A proline in one of the target's loops lies against a leucine and a pair of tyrosines from the starting binder. The target is a putative WhiB transcription factor from Mycobacteriaceae, and the binder is a 69-residue minibinder. Every structure and effect on binding here is a computed estimate, presumably sensible but never measured.

Target sequence: MSRTLGSSPRVSPCPPCHAEPDRWFDREDRSVALRGCLACPVRGWCAREALRTRACWGMWAGVWIDGQHRDAIGYLRSVAAAPLTPVVLHRPNSMADKVAPQRRYASASPHALIAARSSGHCEVMLDGCRYSGDVLLSRITGFPEPDLPTAAHGFLACTPCQSRLEQPARIAVRELGYRLHSPTEALTAPFYWRQSGWAILDPGGQLHASTGARHRRAS

Starting binder: LEEEALILANIKPKYFKTVEELREFVRLLLEYYFPGKDYTKEYVDEVIKAAAEKMSPEDAEYALKLLEQ

In silico complex, binder last:
Amino acid sequence: MSRTLGSSPRVSPCPPCHAEPDRWFDREDRSVALRGCLACPVRGWCAREALRTRACWGMWAGVWIDGQHRDAIGYLRSVAAAPLTPVVLHRPNSMADKVAPQRRYASASPHALIAARSSGHCEVMLDGCRYSGDVLLSRITGFPEPDLPTAAHGFLACTPCQSRLEQPARIAVRELGYRLHSPTEALTAPFYWRQSGWAILDPGGQLHASTGARHRRAS
Amino acid sequence: LEEEALILANIKPKYFKTVEELREFVRLLLEYYFPGKDYTKEYVDEVIKAAAEKMSPEDAEYALKLLEQ
Repeated sequence: MSRTLGSSPRVSPCPPCHAEPDRWFDREDRSVALRGCLACPVRGWCAREALRTRACWGMWAGVWIDGQHRDAIGYLRSVAAAPLTPVVLHRPNSMADKVAPQRRYASASPHALIAARSSGHCEVMLDGCRYSGDVLLSRITGFPEPDLPTAAHGFLACTPCQSRLEQPARIAVRELGYRLHSPTEALTAPFYWRQSGWAILDPGGQLHASTGARHRRAS
Repeated sequence: LEEEALILANIKPKYFKTVEELREFVRLLLEYYFPGKDYTKEYVDEVIKAAAEKMSPEDAEYALKLLEQ
């Protein structure tokens, strides 16, 4: 239980987690906790506190942390910063940080890795989002969901967000990384994750903070 | 080589329009899953050929035809 001490700013109304704090640490209550955090008036402060304290478990500022604070840093920084400022972390390129590659490959399918990455929540979060991960979508036009090559090639969405992604504003969909031309592009193309920050989706189901889609002009 | 070919289990070769796209995709996956090696074009091609043995005949034919470019 890392949320402590009444150090949060005093606001009215109080943060939603103050009424039932244990729900913010229960994996089964993630959807309820997520909705609370997305409406929380001190969400930015909460993200900064999670970074400062190196929170390792629970829902912090709408970010579910499942034992690995390092994996949450990019998401927390995105929430803590100005709304459109990408998190500073550069692309993953260190092979020294990797655990035995074959064990990682053998442990989960792309679908299972995406489920873990999203914690069962929508990864898009457009207007009207219901926060649930109702459908698995492919990032590649014409590339069916059952045949995703890696976890970098798909994402979870709620049904309302799926419907929004099918609307005529397709330029925004491509620029945000939700629809791409090729499987190779998905390994390097930034994805605007949960409307809060840019990330690279890697093949093993991890997110790495990115500076954004400025490199998409030549595709 | 057999283990490397398994990273391509979900690949549909027809979604790659050029051999260069396919090779780059495979090279990036090899670096991710089996780091610490410098993957030459020739080694990448051998991984693709090994994976083709486990594909449907149509997919294998497409992949091998790309490699002949």

That proline is Pro203. Residues numbered up to 69 below are the binder's, and higher numbers are the target's. Each mutant is compared with the parent sequence, the best design so far.

Binder Tyr15 rests against target Phe143, Pro144 and Pro183, while Phe34 touches Gln102. Could Tyr15→Phe with Phe34→Val weaken the interaction?

Result: Yes, it likely weakens it greatly. No reliable binding arrangement emerges, so the cost could come from the lost hydroxyl at 15, the lost ring at 34, or both.

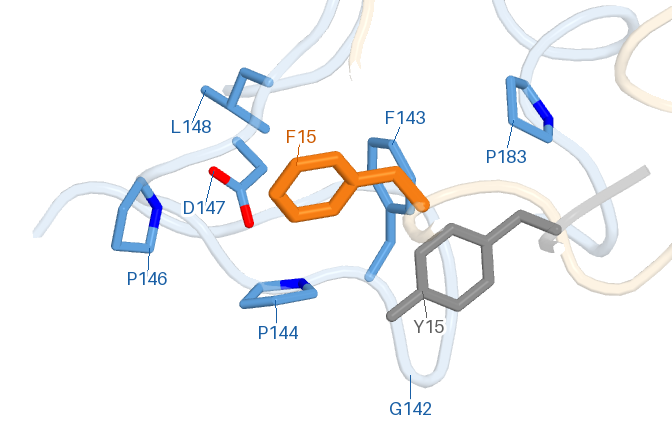
Tyr15→Phe near target Phe143, Pro144 and Pro183, with the old side chain gray, the new one orange and target residues blue. Throughout, dashed lines are the polar contacts of just the one model drawn; the text counts only contacts that most of the models share.

On the binder's second helix, Glu24 touches target Thr184. After Glu24→Asp and the loop mutation Tyr15→Met, does the binder hold on more or less avidly?

Result: Apparently neither; predicted binding looks unchanged, and the parent sequence stays. Met15 keeps Phe143 and Pro183 and trades Pro144 for Pro149, while Asp24 only grazes Thr184. A flexible, nonpolar chain seems a passable substitute for the ring here.

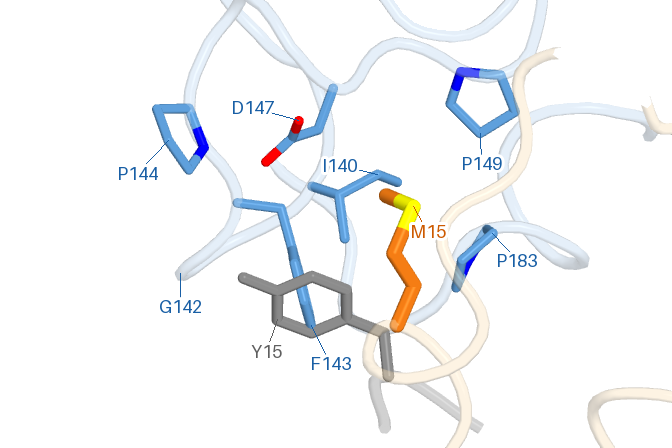
Tyr15→Met beside target Phe143, Pro149 and Pro183.

Glu3, on the binder's first helix, hydrogen-bonds to target Gln102. If the parent sequence acquires Glu3→Asp, which way does binding move?

Result: Probably nowhere; it stays flat in the prediction, and the mutation is dropped. The shorter Asp3 loses the bond and merely brushes target Tyr105, suggesting that the bond contributes little.

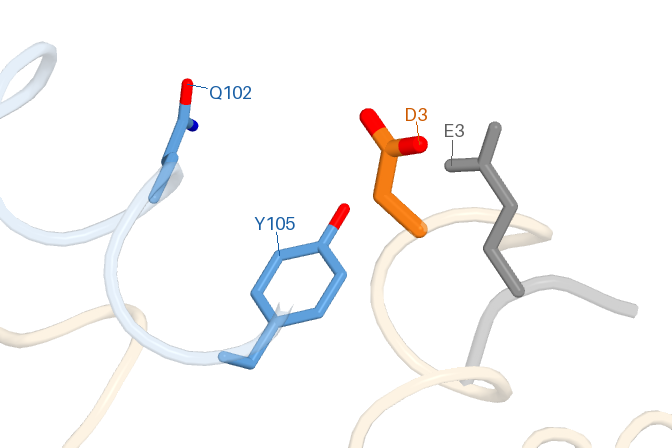
Glu3→Asp with target Gln102 and Tyr105.

Binder Tyr32 lies along target Asp202, Pro203 and Gly204, and Tyr33 touches Tyr105 and Pro203. They hydrogen-bond to the backbones of Gly204 and Pro203, respectively. What are Tyr32→Phe and Tyr33→Trp likely to do to binding?

Result: They are predicted to enhance it, and both join the parent sequence. Those hydrogen bonds disappear, but Phe32 keeps its neighbors and Trp33 adds target Ala106 and Gly204. Broader aromatic packing may outweigh the bonds, though neither mutation can claim the gain alone.

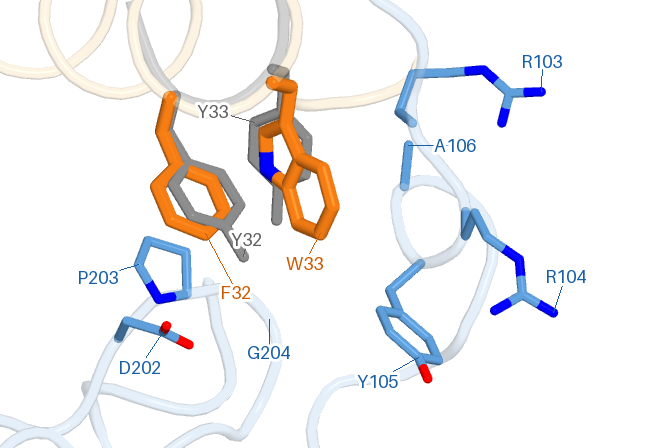
Tyr32→Phe and Tyr33→Trp around target Tyr105, Ala106, Pro203 and Gly204.

Binder Phe25 sits among target Pro149, His153, Pro183, Thr184 and Leu187. Does Phe25→Leu leave the target bound more firmly?

Result: Yes, more firmly in the model, and Leu25 is carried forward. It gives up His153 but keeps the rest. Elsewhere, binder Phe16 gains target Phe143 and Glu21 gains Pro183, while Asn10 leaves Pro110 and Pro149. The smaller, still hydrophobic side chain may let its neighbors settle closer.

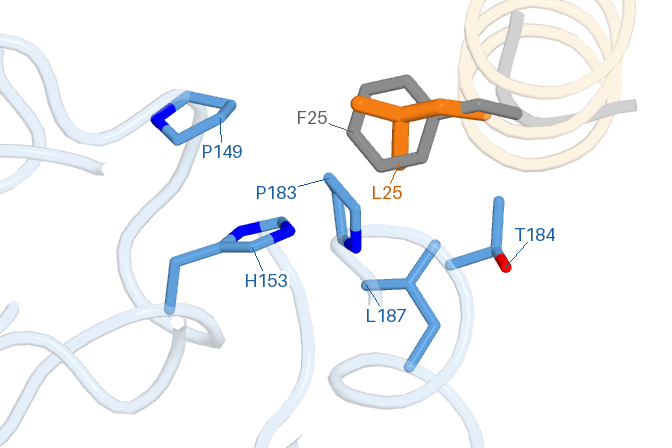
Phe25→Leu among target Pro149, His153, Pro183, Thr184 and Leu187.

Binder Glu3 now just skims target Arg103, and Leu28 leans on Thr184 and Leu187. Could Glu3→Ile with Leu28→Gln weaken the interaction?

Result: Yes, weaker binding is expected. Ile3 finds no lasting partner, and Gln28 hydrogen-bonds to the Thr184 backbone but loses Leu187. A polar bond may be poor compensation for leucine meeting leucine, although Ile3 could share the blame.

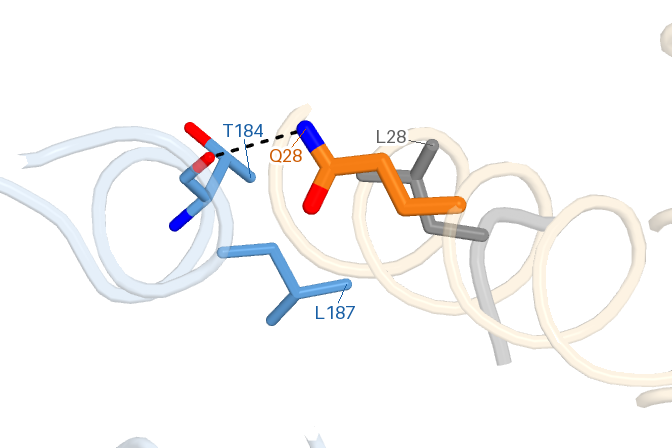
Leu28→Gln next to target Thr184 and Leu187.

Binder Tyr15 now touches target Phe143 and Pro144 and hydrogen-bonds to Asp147, while Phe32 covers Asp202 through Gly204. After Tyr15→Trp and Phe32→Met, is binding more or less avid?

Result: Far less avid, the model suggests, with no trustworthy complex to inspect. Tryptophan may be too bulky for the loop, or methionine may be a poor replacement for a flat ring against Pro203.

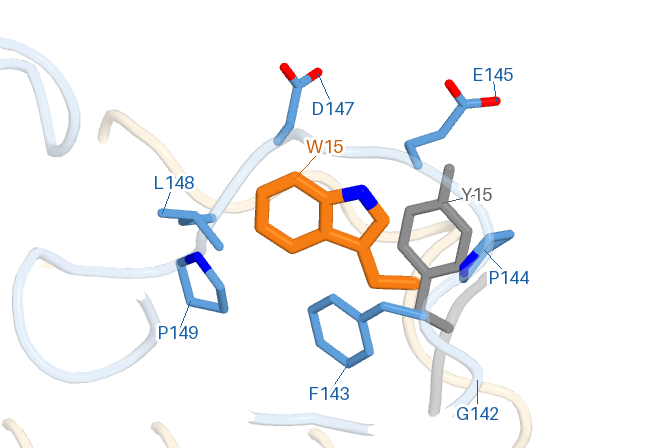
Tyr15→Trp near target Phe143, Pro144 and Asp147.

Binder Leu29 nestles against target Thr150 and shares Pro203 with Phe32. Suppose the parent sequence gains Leu29→Asp and Phe32→Leu: where does binding go?

Result: Sharply downward, by prediction, and the binder's placement becomes uncertain. Burying a charge against proline is a plausible cost, but the ring at 32 is lost at the same time.

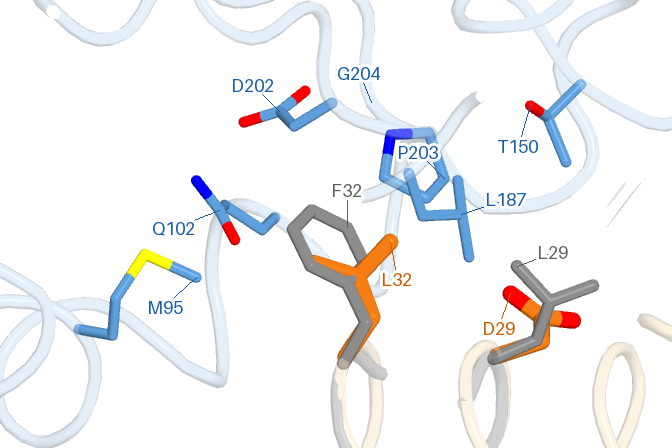
Leu29→Asp and Phe32→Leu with target Thr150, Asp202 and Pro203.

Binder Glu21 touches target Pro183, with Leu29 farther along the helix against Thr150 and Pro203. What are Glu21→Val and Leu29→Trp likely to do?

Result: They are expected to diminish binding severely. The model settles on no convincing fit. Tryptophan may overfill the space that leucine occupies, though a contribution from Val21 cannot be excluded.

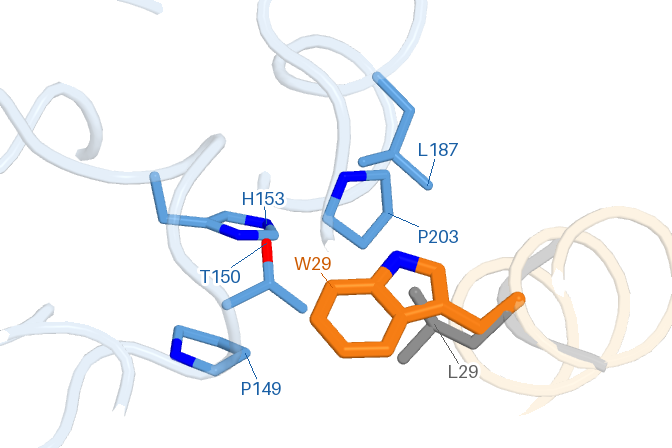
Leu29→Trp among target Thr150, His153, Leu187 and Pro203.

Lys12, in the binder's loop, lies against target Asp147. Would Lys12→Met hold the target more firmly than the parent sequence does?

Result: No, less firmly, as computed. Met12 still touches Asp147, so the likely loss is the attraction between a positive lysine and a negative aspartate.

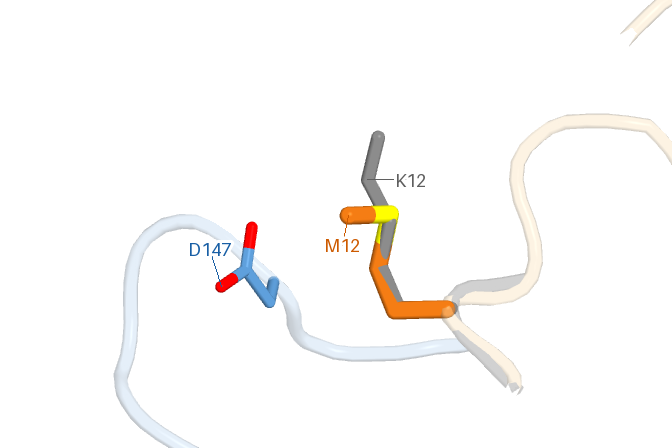
Lys12→Met beside target Asp147.

Binder Leu25 meets target Pro149, Pro183, Thr184 and Leu187, and Phe32 rests on the Pro203 loop. Could Leu25→Ile with Phe32→Trp weaken the interaction?

Result: Yes, the predicted weakening is large, and no dependable contacts can be read. Isoleucine branches closer to the backbone and tryptophan enlarges the ring, so either shape could be a misfit.

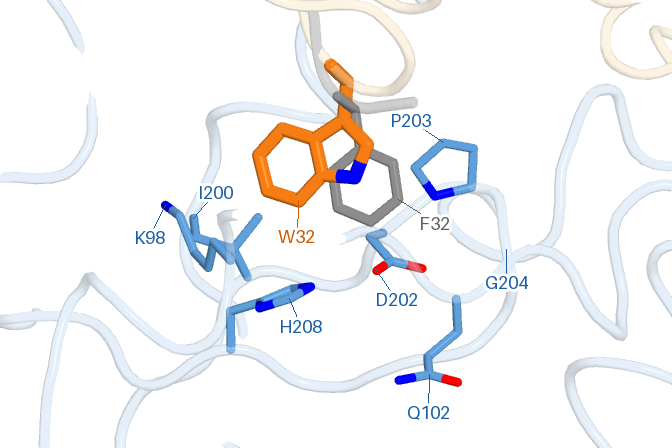
Phe32→Trp near target Asp202, Pro203 and Gly204.

Binder Lys12 and Phe32 meet separate target loops, at Asp147 and around Pro203. After Lys12→Met with Phe32→Ala, does the binder bind more or less avidly?

Result: Much less avidly, it seems, with no credible modelled complex. Because Lys12→Met alone costs less, the further drop points to Phe32→Ala, probably because a methyl group cannot cover the surface that the ring does.

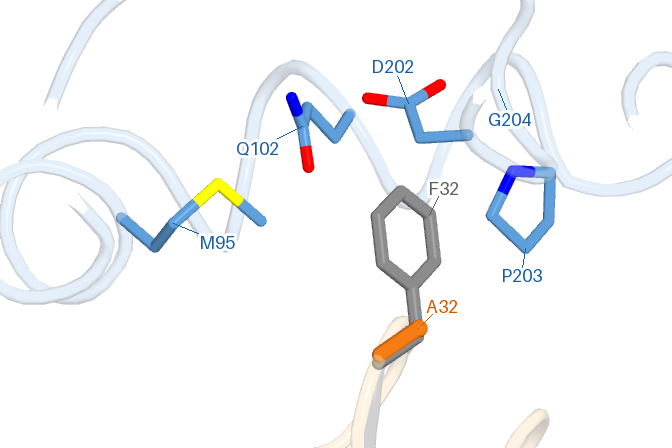
Phe32→Ala facing target Asp202, Pro203 and Gly204.

Binder Leu25 occupies the patch around target Pro183 and Leu187, while Phe32 lies over Pro203. With Leu25→Ser and Phe32→Tyr, which direction would binding move?

Result: Steeply downward, most likely, and the model cannot place the binder with any assurance. The starting design accommodates Tyr32, so suspicion falls more on the small, polar serine, although this mutant does not isolate it.

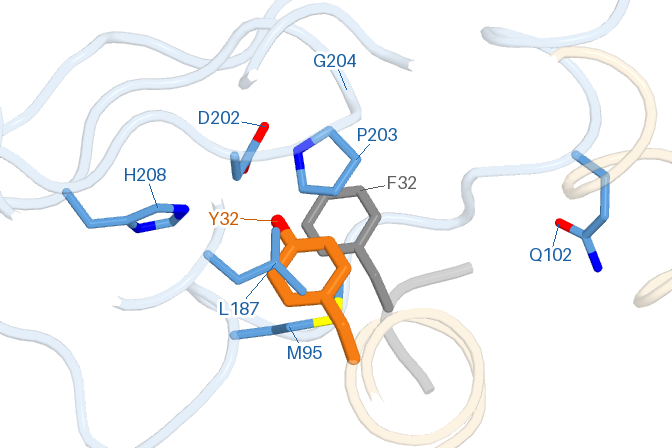
Phe32→Tyr alongside target Asp202, Pro203 and Gly204.

Thr18, in the binder's loop, has no regular target partner, and Glu24 touches target Thr184. What are Thr18→Ser and Glu24→Thr likely to do to binding?

Result: Enhance it, according to the prediction, and both enter the parent sequence. Ser18 still lacks a partner and Thr24 keeps Thr184. Elsewhere, binder Ala9 meets target Ser107, Asn10 hydrogen-bonds to the backbones of Ser107 and Ala108, and Phe32 loses Gly204. Contacts at the mutated positions do not explain the gain.

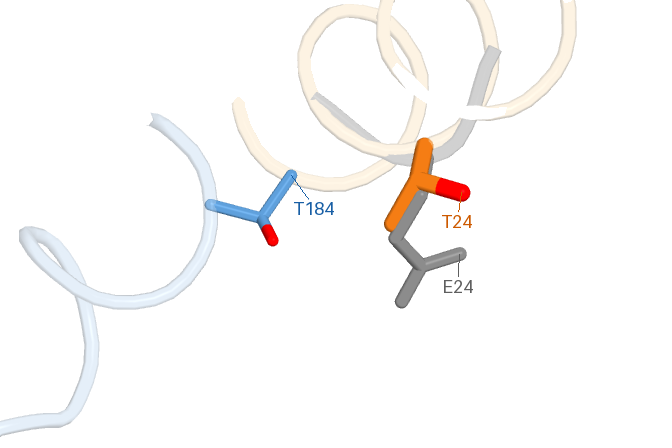
Glu24→Thr beside target Thr184.

Binder Trp33 now spans target Pro101 through Arg103, Tyr105, Ala106, Pro203 and Gly204, with a backbone hydrogen bond to Arg103. Leu25 still meets Pro149, Pro183, Thr184 and Leu187. Do Leu25→Tyr and Trp33→Phe give a firmer hold?

Result: No, the modelled hold is far looser. The binder shifts, Tyr25 loses Pro149, and Phe33 keeps only Tyr105 and Pro203. Binder Ile11 picks up target Phe143 and Pro183, but the links to Ser107 and Ala108 vanish. Crowding at 25 and reduced coverage at 33 may both contribute.

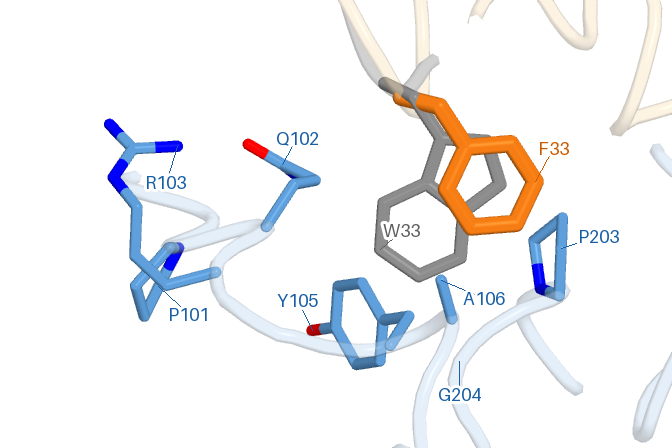
Trp33→Phe among target Arg103, Tyr105, Ala106 and Pro203.

Binder Glu3 grazes target Arg103, and Phe16 sits against Phe143 and Pro183. Could Glu3→Asp with Phe16→Trp weaken the interaction?

Result: Yes, it is predicted to weaken it greatly. Asp3 has no stable contact and Trp16 keeps the same partners, but binder Ala9 and Asn10 lose their links to target Ser107 and Ala108. Since Glu3→Asp is neutral in the starting design, the larger ring is the likelier cause, perhaps by displacing the binder's loop.

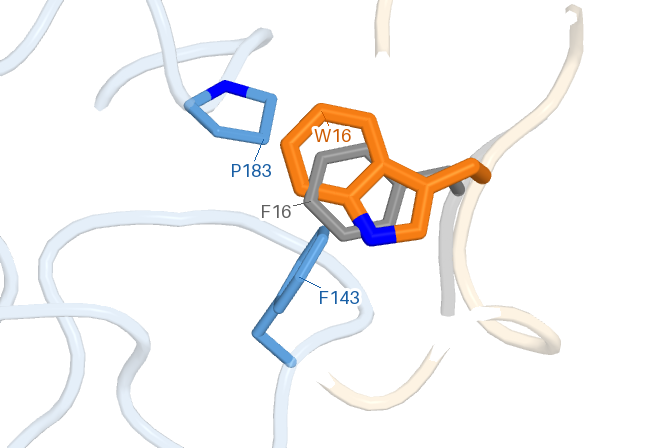
Phe16→Trp with target Phe143 and Pro183.

The best design overall carries Thr18→Ser, Glu24→Thr, Phe25→Leu, Tyr32→Phe and Tyr33→Trp. It is predicted to bind far better than the starting binder, through a confidently modelled interface.

Final sequence: LEEEALILANIKPKYFKSVEELRTLVRLLLEFWFPGKDYTKEYVDEVIKAAAEKMSPEDAEYALKLLEQ

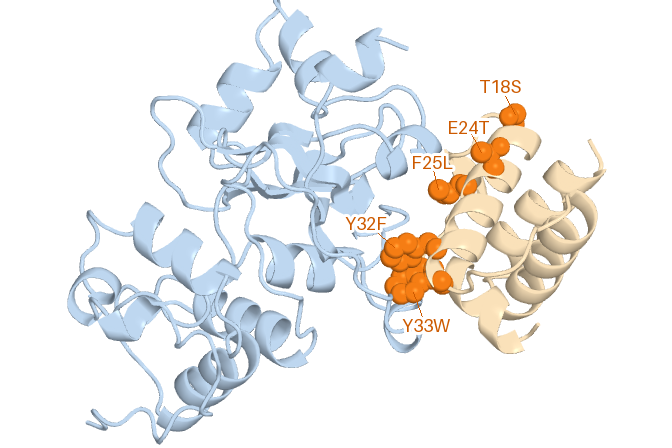
The whole final complex, with the target pale blue, the binder pale orange and side chains that differ from the start as orange spheres.

Against this target, the predictions favor well-sized hydrophobic side chains on a proline-rich surface. The binder's second helix carries much of the interface: Leu25 and Leu28 by target Thr184 and Leu187, Leu29 and Phe32 on Pro203, and the broad ring of Trp33 reaching from Pro203 to Tyr105. In the binder's loop, they favor Tyr15 and Phe16 against target Phe143, a positive Lys12 beside Asp147, and Asn10 bonding to the backbone at Ser107 and Ala108. The small, polar Ser18 and Thr24 are favored as a pair.

The clearest things to avoid are removing the charge at 12 and cutting the ring at 32 down to alanine. With less certainty, because the mutations come in pairs, the predictions also disfavor polar residues at 25, 28 or 29, isoleucine at 25, a smaller ring at 33, and tryptophan at 15, 16, 29 or 32.